Researcher: The target is a DUF4625 domain-containing protein from a Bacteroidota bacterium.

Target sequence: MHKLTLYIAGSVQLLLLLFTSSCQSDDMNFVYPVEPEILSVEVSPLQVQEFSDSLLFTISYRDGDGDIGWPEGDSLPLYIKDIRLPDADRFFISPQAPLGSQISIEGQLNVHLPNTFRLGTGSQEITRFEVWLTDRAGHQSNVVLTEEVVIYE

Starting minibinder: DREKKLRRRRRLFRKAFRRYMQEEENRAAASSSYVSFPPPSSGKHGKVYKPPGGPSVVFFSARAFMAMFREFMKELEKQ

Here is the predicted structure of the unmutated complex.
């Protein structure tokens, strides 16, 4: 009876120590969650002449472990989807922090879309863009919907 | 009058398409740039790293633009 009680009490104490140690060790040191977050997207200008004016997307982001961007150009982790279209445009992002670092980051991406145009025949069209990105661990950010953009003749 | 506008739009789109194809050909040449980062600040405020200023080089997938081109040509042919 006494040996079994001591063994059970010792095992419970060790399990509690393991749980408390795990809770305090790694993830508590990041300033932000490890999943990427888009804080805002500004698109400008909000009225564009088709085939003439470019769009600039200004994307503010944060990420808890800094794994935004890829050293290879064929990993296209940034998505900007014109809601008129079935598919997103995909964009290269260079690494935003040293590879292998695990630090919280906060930054801004500037994305230039050189042209747009009306799909139909009206004098103008209205669209919006959905913006999201993925990190190197495969986490997807929240999706941000931009302001309306008017595309005129 | 209307035919003139459609011919102009087709010409403008072909011009944009050629620029797009040039950007697609340039993609591979730019894809291997690894930016050297300055050392992190040694200050006590250095728990959040802010990447150096300036835009990241961002290159454009042609797939969505080609989808826009196909839709645009379909609309032109309906006119």
């Amino acid at each position: 009876m006494h040996k079994l009680t001591l063994y059970i009490a010792g095992s419970v104490q060790l399990l509690l120590l393991l749980f408390t140690s795990s809770c305090q060790s790694d993830d508590m040191n990041f300033v932000y969650p490890v999943e990427p977050e888009i804080l805002s997207v500004e698109v400008s200008p909000l009225q564009v002449q088709e085939f003439s004016d470019s769009l600039l997307f200004t994307i503010s982001y944060r990420d808890g472990d800094g794994d935004i961007g890829w050293p290879e150009g064929d990993s296209l982790p940034l998505y900007i989807k014109d809601i008129r279209l079935p598919d997103a445009d995909r964009f290269f992002i260079s690494p935003q922090a040293p590879l292998g670092s695990q630090i919280s980051i906060e930054g801004q991406l500037n994305v230039h879309l050189p042209n747009t145009f009306r799909l139909g025949t009206g004098s103008q069209e209205i669209t919006r863009f959905e913006v999201w990105l993925t990190d190197r661990a495969g986490h997807q950010s929240n999706v941000v919907l931009t302001e309306e953009v008017v595309i005129y003749e | 009058d209307r035919e003139k506008k459609l011919r102009r739009r087709r010409r403008l789109f072909r011009k944009a398409f050629r620029r797009y194809m040039q950007e697609e050909e340039n993609r591979a040449a730019a894809s291997s740039s690894y930016v050297s980062f300055p050392p992190p600040s040694s200050g006590k405020h250095g728990k959040v790293y802010k990447p150096p200023g300036g835009p990241s080089v961002v290159f454009f997938s042609a797939r969505a633009f080609m989808a826009m081109f196909r839709e645009f040509m379909k609309e032109l042919e309906k006119q």

Modeller: Every structure here, and every gain, loss or tie in binding, is computed rather than measured.

Researcher: In the binder's first helix, Arg19 hydrogen-bonds to the target's Asn115. What's the binding verdict on R19S?

Modeller: No real change is predicted, so the parent sequence keeps arginine. The short serine makes no steady target contact, which suggests that this hydrogen bond contributes little in the starting pose.

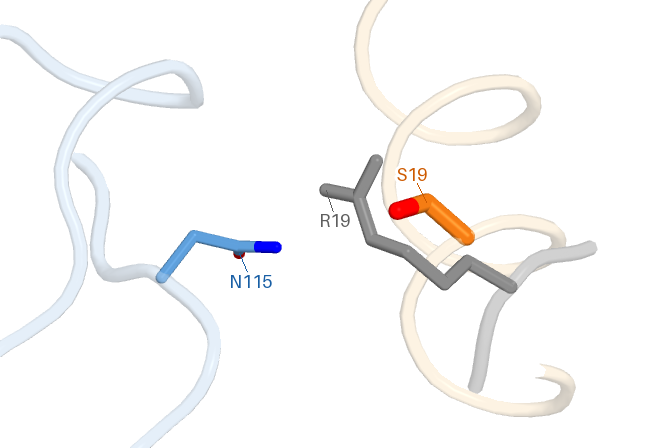
R19S beside the target's Asn115, with the old side chain in gray, the new one in orange and target residues in blue. Dashes in these pictures mark polar contacts in a single prediction; a bond that most other predictions lack is treated as absent in the text.

Researcher: Val57, in the binder's long loop, only grazes the target's Phe92. Does V57L outperform the parent sequence?

Modeller: Yes, it is predicted to, and it becomes the new parent. Leucine packs against the target's Ser94, and the pose shifts. The binder's Phe17 meets the target's Pro114, while Arg19 and Tyr20 hydrogen-bond to the target backbone at Phe51 and His112, although the second helix loses some packing. The longer side chain may help by reseating the binder.

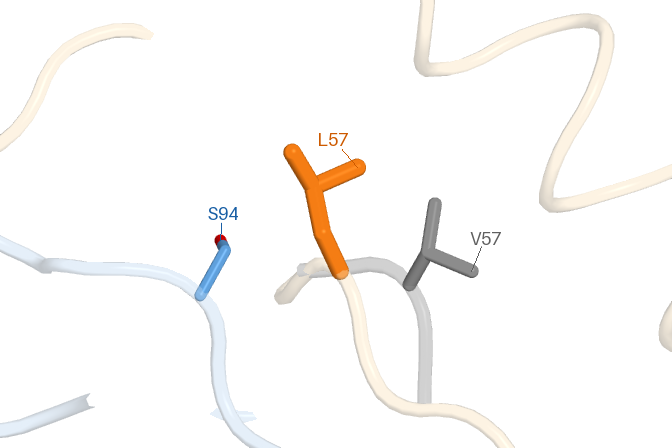
V57L with the target's Ser94.

Researcher: Besides that hydrogen bond, the binder's Tyr20 lies against the target's Ser54, His112, Leu113 and Pro114. Is Y20Q neutral for binding?

Modeller: No, it is predicted to be detrimental and is dropped. Glutamine hydrogen-bonds to the target's Asn115, but the pose moves and neighboring helix residues lose contacts with the target's Phe51 and Pro114. A flexible amide probably cannot replace the broad packing surface of the ring.

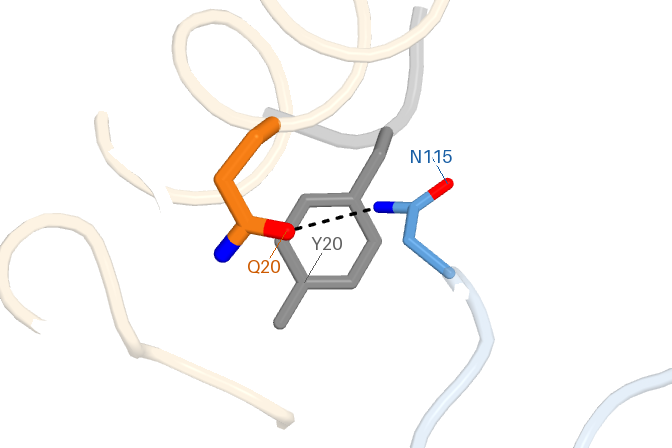
Y20Q with the target's Asn115, the old binder laid onto the new pose.

Researcher: On the same helix, Phe13 packs against the target's Phe51 and Phe117. What's the verdict on F13Y?

Modeller: Weaker predicted binding, so the parent stands. Tyrosine only brushes the target's Phe51, the pose shifts, and the binder's Arg19 loses its hydrogen bonds to the target backbone. The added hydroxyl may be hard to accommodate beside these nonpolar rings.

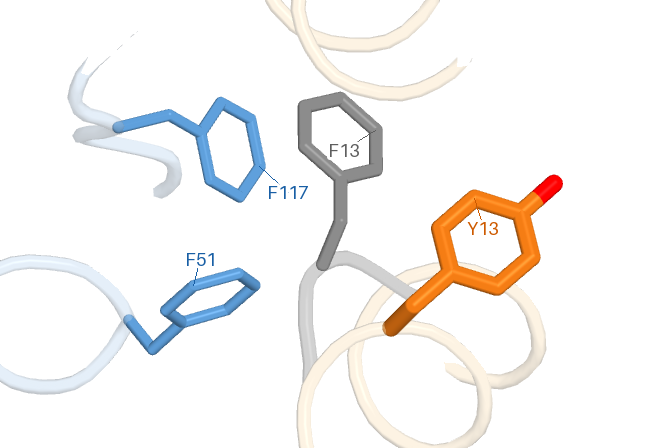
F13Y with the target's Phe51 and Phe117.

Researcher: Back in the loop, Leu57 rests on the target's Ser94. Does L57P beat the parent sequence?

Modeller: No, it underperforms in the prediction, and leucine stays. Proline hardly reaches the target's Phe92 and Ser94, and the first-helix contacts that arrived with leucine disappear. Valine and proline are both shorter than leucine, so reach seems to matter, and proline may also constrain the loop.

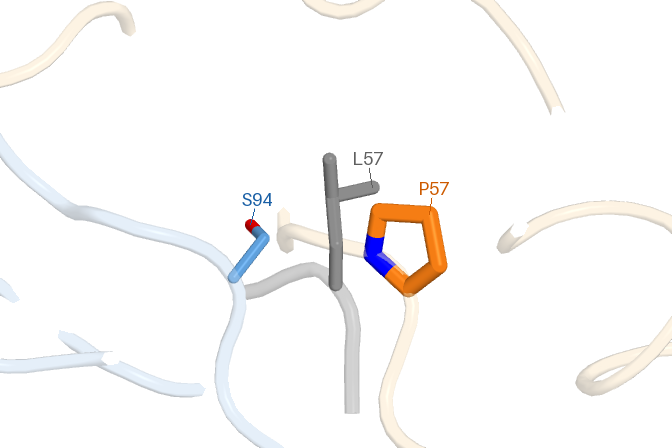
L57P with the target's Ser94.

Researcher: In the binder's second helix, Met68 packs on the target's Pro114 and Phe117. Is M68K a neutral change?

Modeller: No, it is predicted to be beneficial and is carried forward. Lysine packs on the target's Leu85, forms a salt bridge with Asp89 and hydrogen-bonds to Asn115. It likely suits this spot because its hydrocarbon stem can cover nonpolar surface while its charged tip reaches an acid.

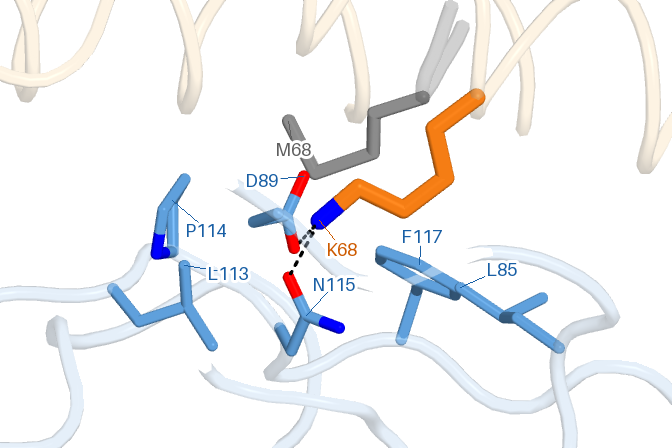
M68K among the target's Leu85, Asp89, Asn115 and Phe117.

Researcher: Further along that helix, Glu75 has no steady target contact in this parent. What's the verdict on E75R?

Modeller: Predicted binding weakens, so the variant is set aside. Arginine hydrogen-bonds to the backbone of the target's Arg84 and packs on Leu119, while the binder's Lys68 loses its bond to Asn115. That trade could be unfavorable in this setting, but the contacts don't clearly explain the result.

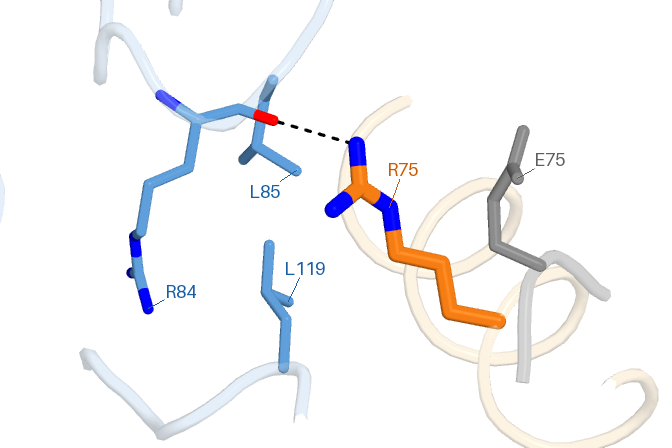
E75R with the target's Arg84, Leu85 and Leu119.

Researcher: The binder's loop residue Phe59 lightly touches the target's Arg90, Phe91 and Phe92. Does F59L outperform the parent sequence?

Modeller: No, it is expected to bind less well, and phenylalanine stays. Leucine packs on the target's Phe92 and pairs with its backbone, while the binder's Lys68 again loses its bond to Asn115. The local gains don't account for a decline. Perhaps the aromatic ring helps support the binder's own shape.

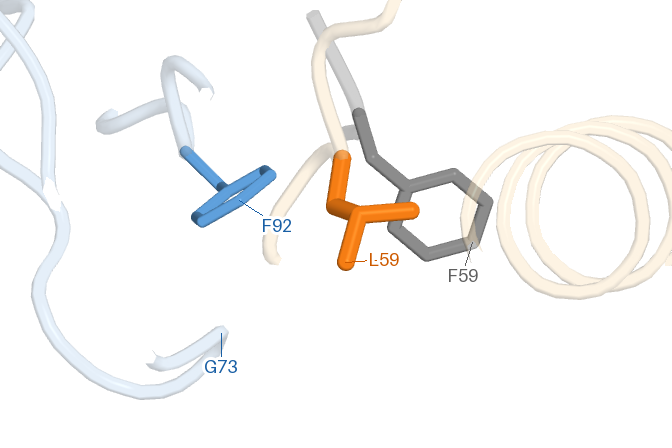
F59L with the target's Gly73 and Phe92.

Researcher: Phe72, in the binder's second helix, packs on the target's Leu119. Is F72V neutral?

Modeller: No, the predicted loss is large, and the parent is unchanged. Valine touches the target's Phe117 instead, and the binder's Ala16, Tyr20 and Lys68 each lose a contact. A small branched side chain probably underfills this hydrophobic patch, unsettling both helices.

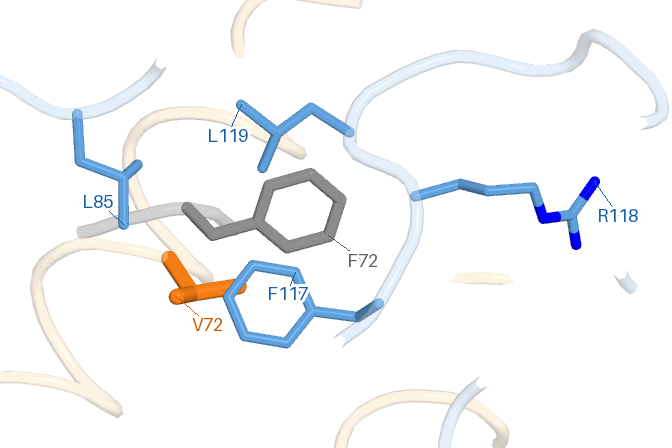
F72V with the target's Leu85, Phe117, Arg118 and Leu119.

Researcher: Next is F17M/K50N/V58A/A67R. In this parent, the helix residues Phe17 and Ala67 have no steady target contact. In the loop, Lys50 grazes the target's Glu106, and Val58 packs on its Leu78, Phe91 and Val111. What's the verdict?

Modeller: Stronger predicted binding, and all of these mutations enter the parent sequence. Met17 packs on the target's Pro114, and Asn50 hydrogen-bonds to the backbone of Glu106. Ala58 retains the contact with Val111 and pairs backbone to backbone with Asn110, while Arg67 makes no steady contact. The loop may sit closer to the target's strand, but no single mutation can take the credit.

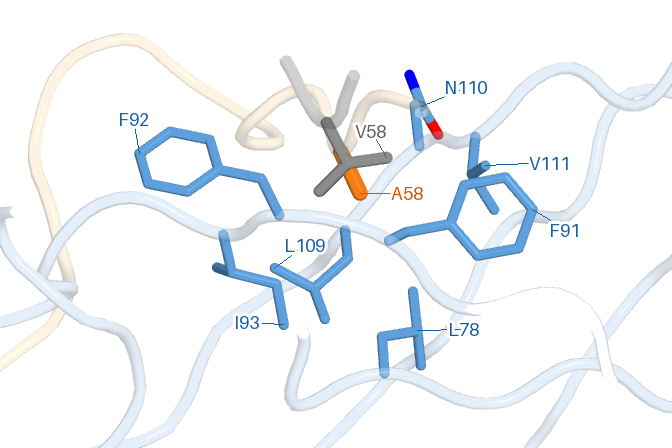
V58A with target residues including Leu78, Phe91, Asn110 and Val111.

Researcher: Now F13G/S33N/E75R, all in the binder's helices. Phe13 packs on the target's Phe51 and Phe117, Ser33 has no steady contact, and Glu75 now rests on the target's Leu119. Does this variant outperform the parent?

Modeller: Yes, it is predicted to, and the whole set is kept. Gly13 scarcely touches the target's Phe51, and neither Asn33 nor Arg75 holds a steady contact. The pose shifts, so that the binder's Lys5 forms a salt bridge with the target's Glu153, Arg9 packs on Glu50, and Tyr20 trades His112 for Asn115.

Removing the ring at position 13 may let the helix resettle, whereas tyrosine added bulk, but the effects can't be separated. E75R alone was unfavorable in an earlier parent, so it may depend on context or simply be carried along.

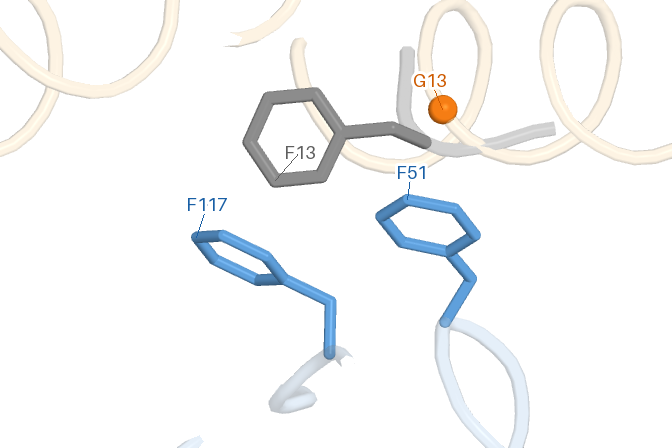
F13G with the target's Phe51 and Phe117.

Researcher: Ser32, near the end of the binder's first helix, has no steady target contact. Is S32K neutral?

Modeller: No, the prediction improves, and lysine joins the parent sequence. It makes no steady contact either, so the interface offers no direct explanation. Lysine favors helices more than serine does, and its charge might suit the target's acidic loops from a distance.

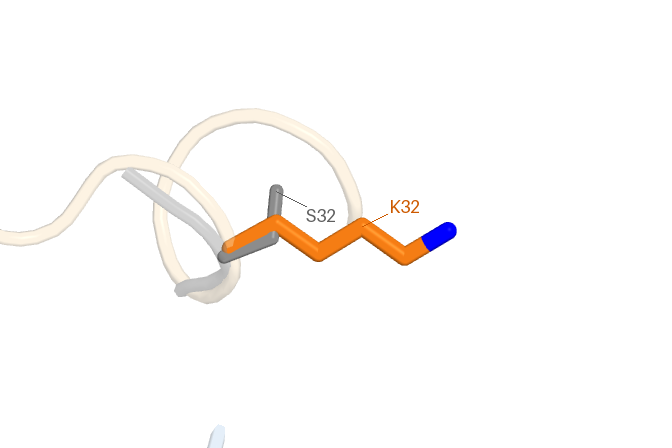
S32K, with no target residue close enough to be drawn.

Researcher: The binder's loop residue Tyr49 packs on the target's Ala97, Pro98, Ile103 and Ile105, and pairs with the backbone of Ser104 and Glu106. What's the verdict on Y49I?

Modeller: Much weaker predicted binding, so tyrosine stays. Isoleucine keeps only the packing on the target's Ile103. The backbone pairing goes, and the binder's neighboring Val48 and Asn50 lose contacts too. The broad ring probably anchors this stretch of loop in a way that hydrophobicity alone cannot.

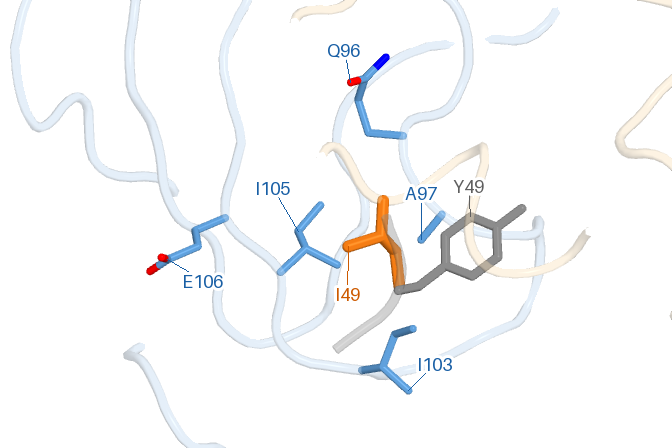
Y49I with the target's Ala97, Ile103, Ile105 and Glu106, the old binder laid onto the new pose.

Researcher: Ser31, in the binder's first helix, sits against the target's Phe92. Does S31D outperform the parent sequence?

Modeller: No, it is predicted to do far worse and is dropped. The variant has no reliable modelled pose, so its contacts are unknown. One possibility is that a carboxylate is costly to bury against an aromatic ring, especially near the target's acidic Glu72.

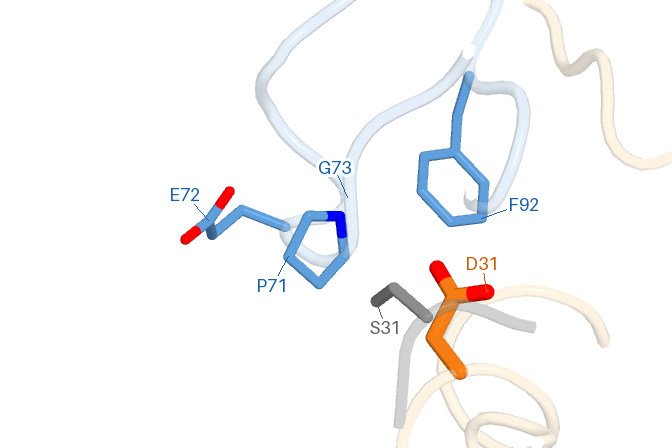
S31D with the target's Pro71, Glu72, Gly73 and Phe92, the variant laid onto the earlier design's pose.

Researcher: The binder's Asn50 hydrogen-bonds to the backbone of the target's Glu106. Is N50R neutral?

Modeller: Yes, it is predicted to be about neutral, and the parent keeps asparagine. Arginine packs on Glu106 and forms a salt bridge with it, while the binder's Lys68 swaps a salt bridge with the target's Asp87 for a bond to its backbone. These exchanges may roughly cancel.

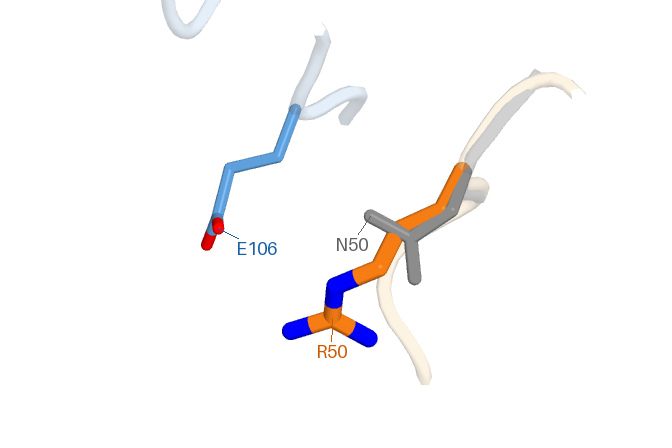
N50R with the target's Glu106.

Researcher: Early in the binder's loop, Tyr34 packs on the target's Pro71, Ser94 and Pro95. What's the verdict on Y34D?

Modeller: Weaker predicted binding, so tyrosine remains. Aspartate makes no steady contact, although the binder's Phe37 gains packing on the target's Ala97 and Pro98. Aromatic rings stack well against prolines, and a short charged side chain probably can't substitute.

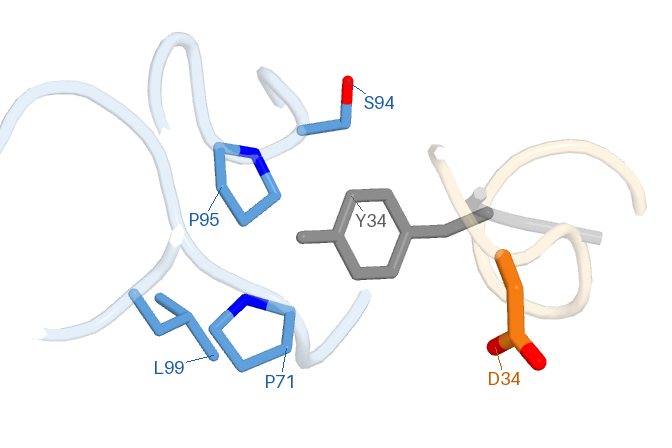
Y34D with the target's Pro71, Ser94, Pro95 and Leu99.

Researcher: Which design comes out best overall?

Modeller: The S32K variant, which also carries F13G/F17M/S33N/K50N/V57L/V58A/A67R/M68K/E75R. Its predicted binding is far better than the starting design's, and its interface is modelled with confidence.

Final sequence: DREKKLRRRRRLGRKAMRRYMQEEENRAAASKNYVSFPPPSSGKHGKVYNPPGGPSLAFFSARAFMRKFREFMKRLEKQ

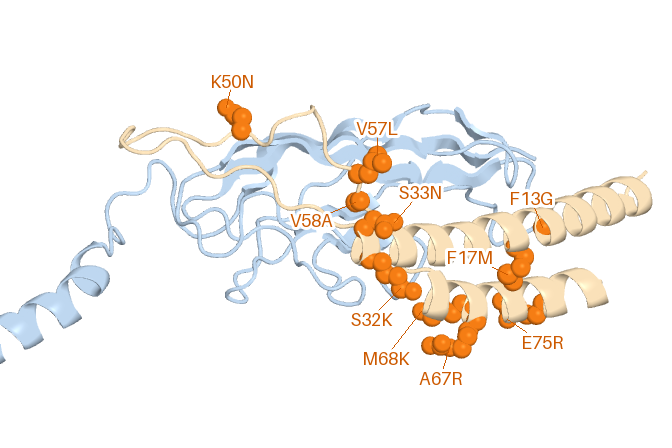
The final complex, with the target in pale blue, the binder in pale orange and side chains that differ from the start as orange spheres.

Researcher: What does this target want from a binder?

Modeller: The predictions favor aromatic side chains on its nonpolar patches: the binder's Tyr49 on the target's Ala97, Pro98, Ile103 and Ile105, Phe72 on Phe117 and Leu119, Tyr20 on Pro114, and Tyr34 on Pro71 and Pro95. They also favor phenylalanine at 59 and leucine at 57, in a loop whose backbone pairs with the target at Arg90, Phe92, Ser104, Glu106, Gln108 and Asn110.

Positive charges near target acids fit the predictions too, with the binder's Lys68 at Asp87, Lys5 at Glu153 and Arg9 at Glu50. Lysine is favored at 32 without a direct contact, and position 50 accepts asparagine or arginine.

The predictions argue against shrinking the aromatic anchors, especially Tyr49 and Phe72, and against tyrosine at 13, proline at 57 or aspartate at 34. Position 31, against the target's Phe92, appears best left small and uncharged.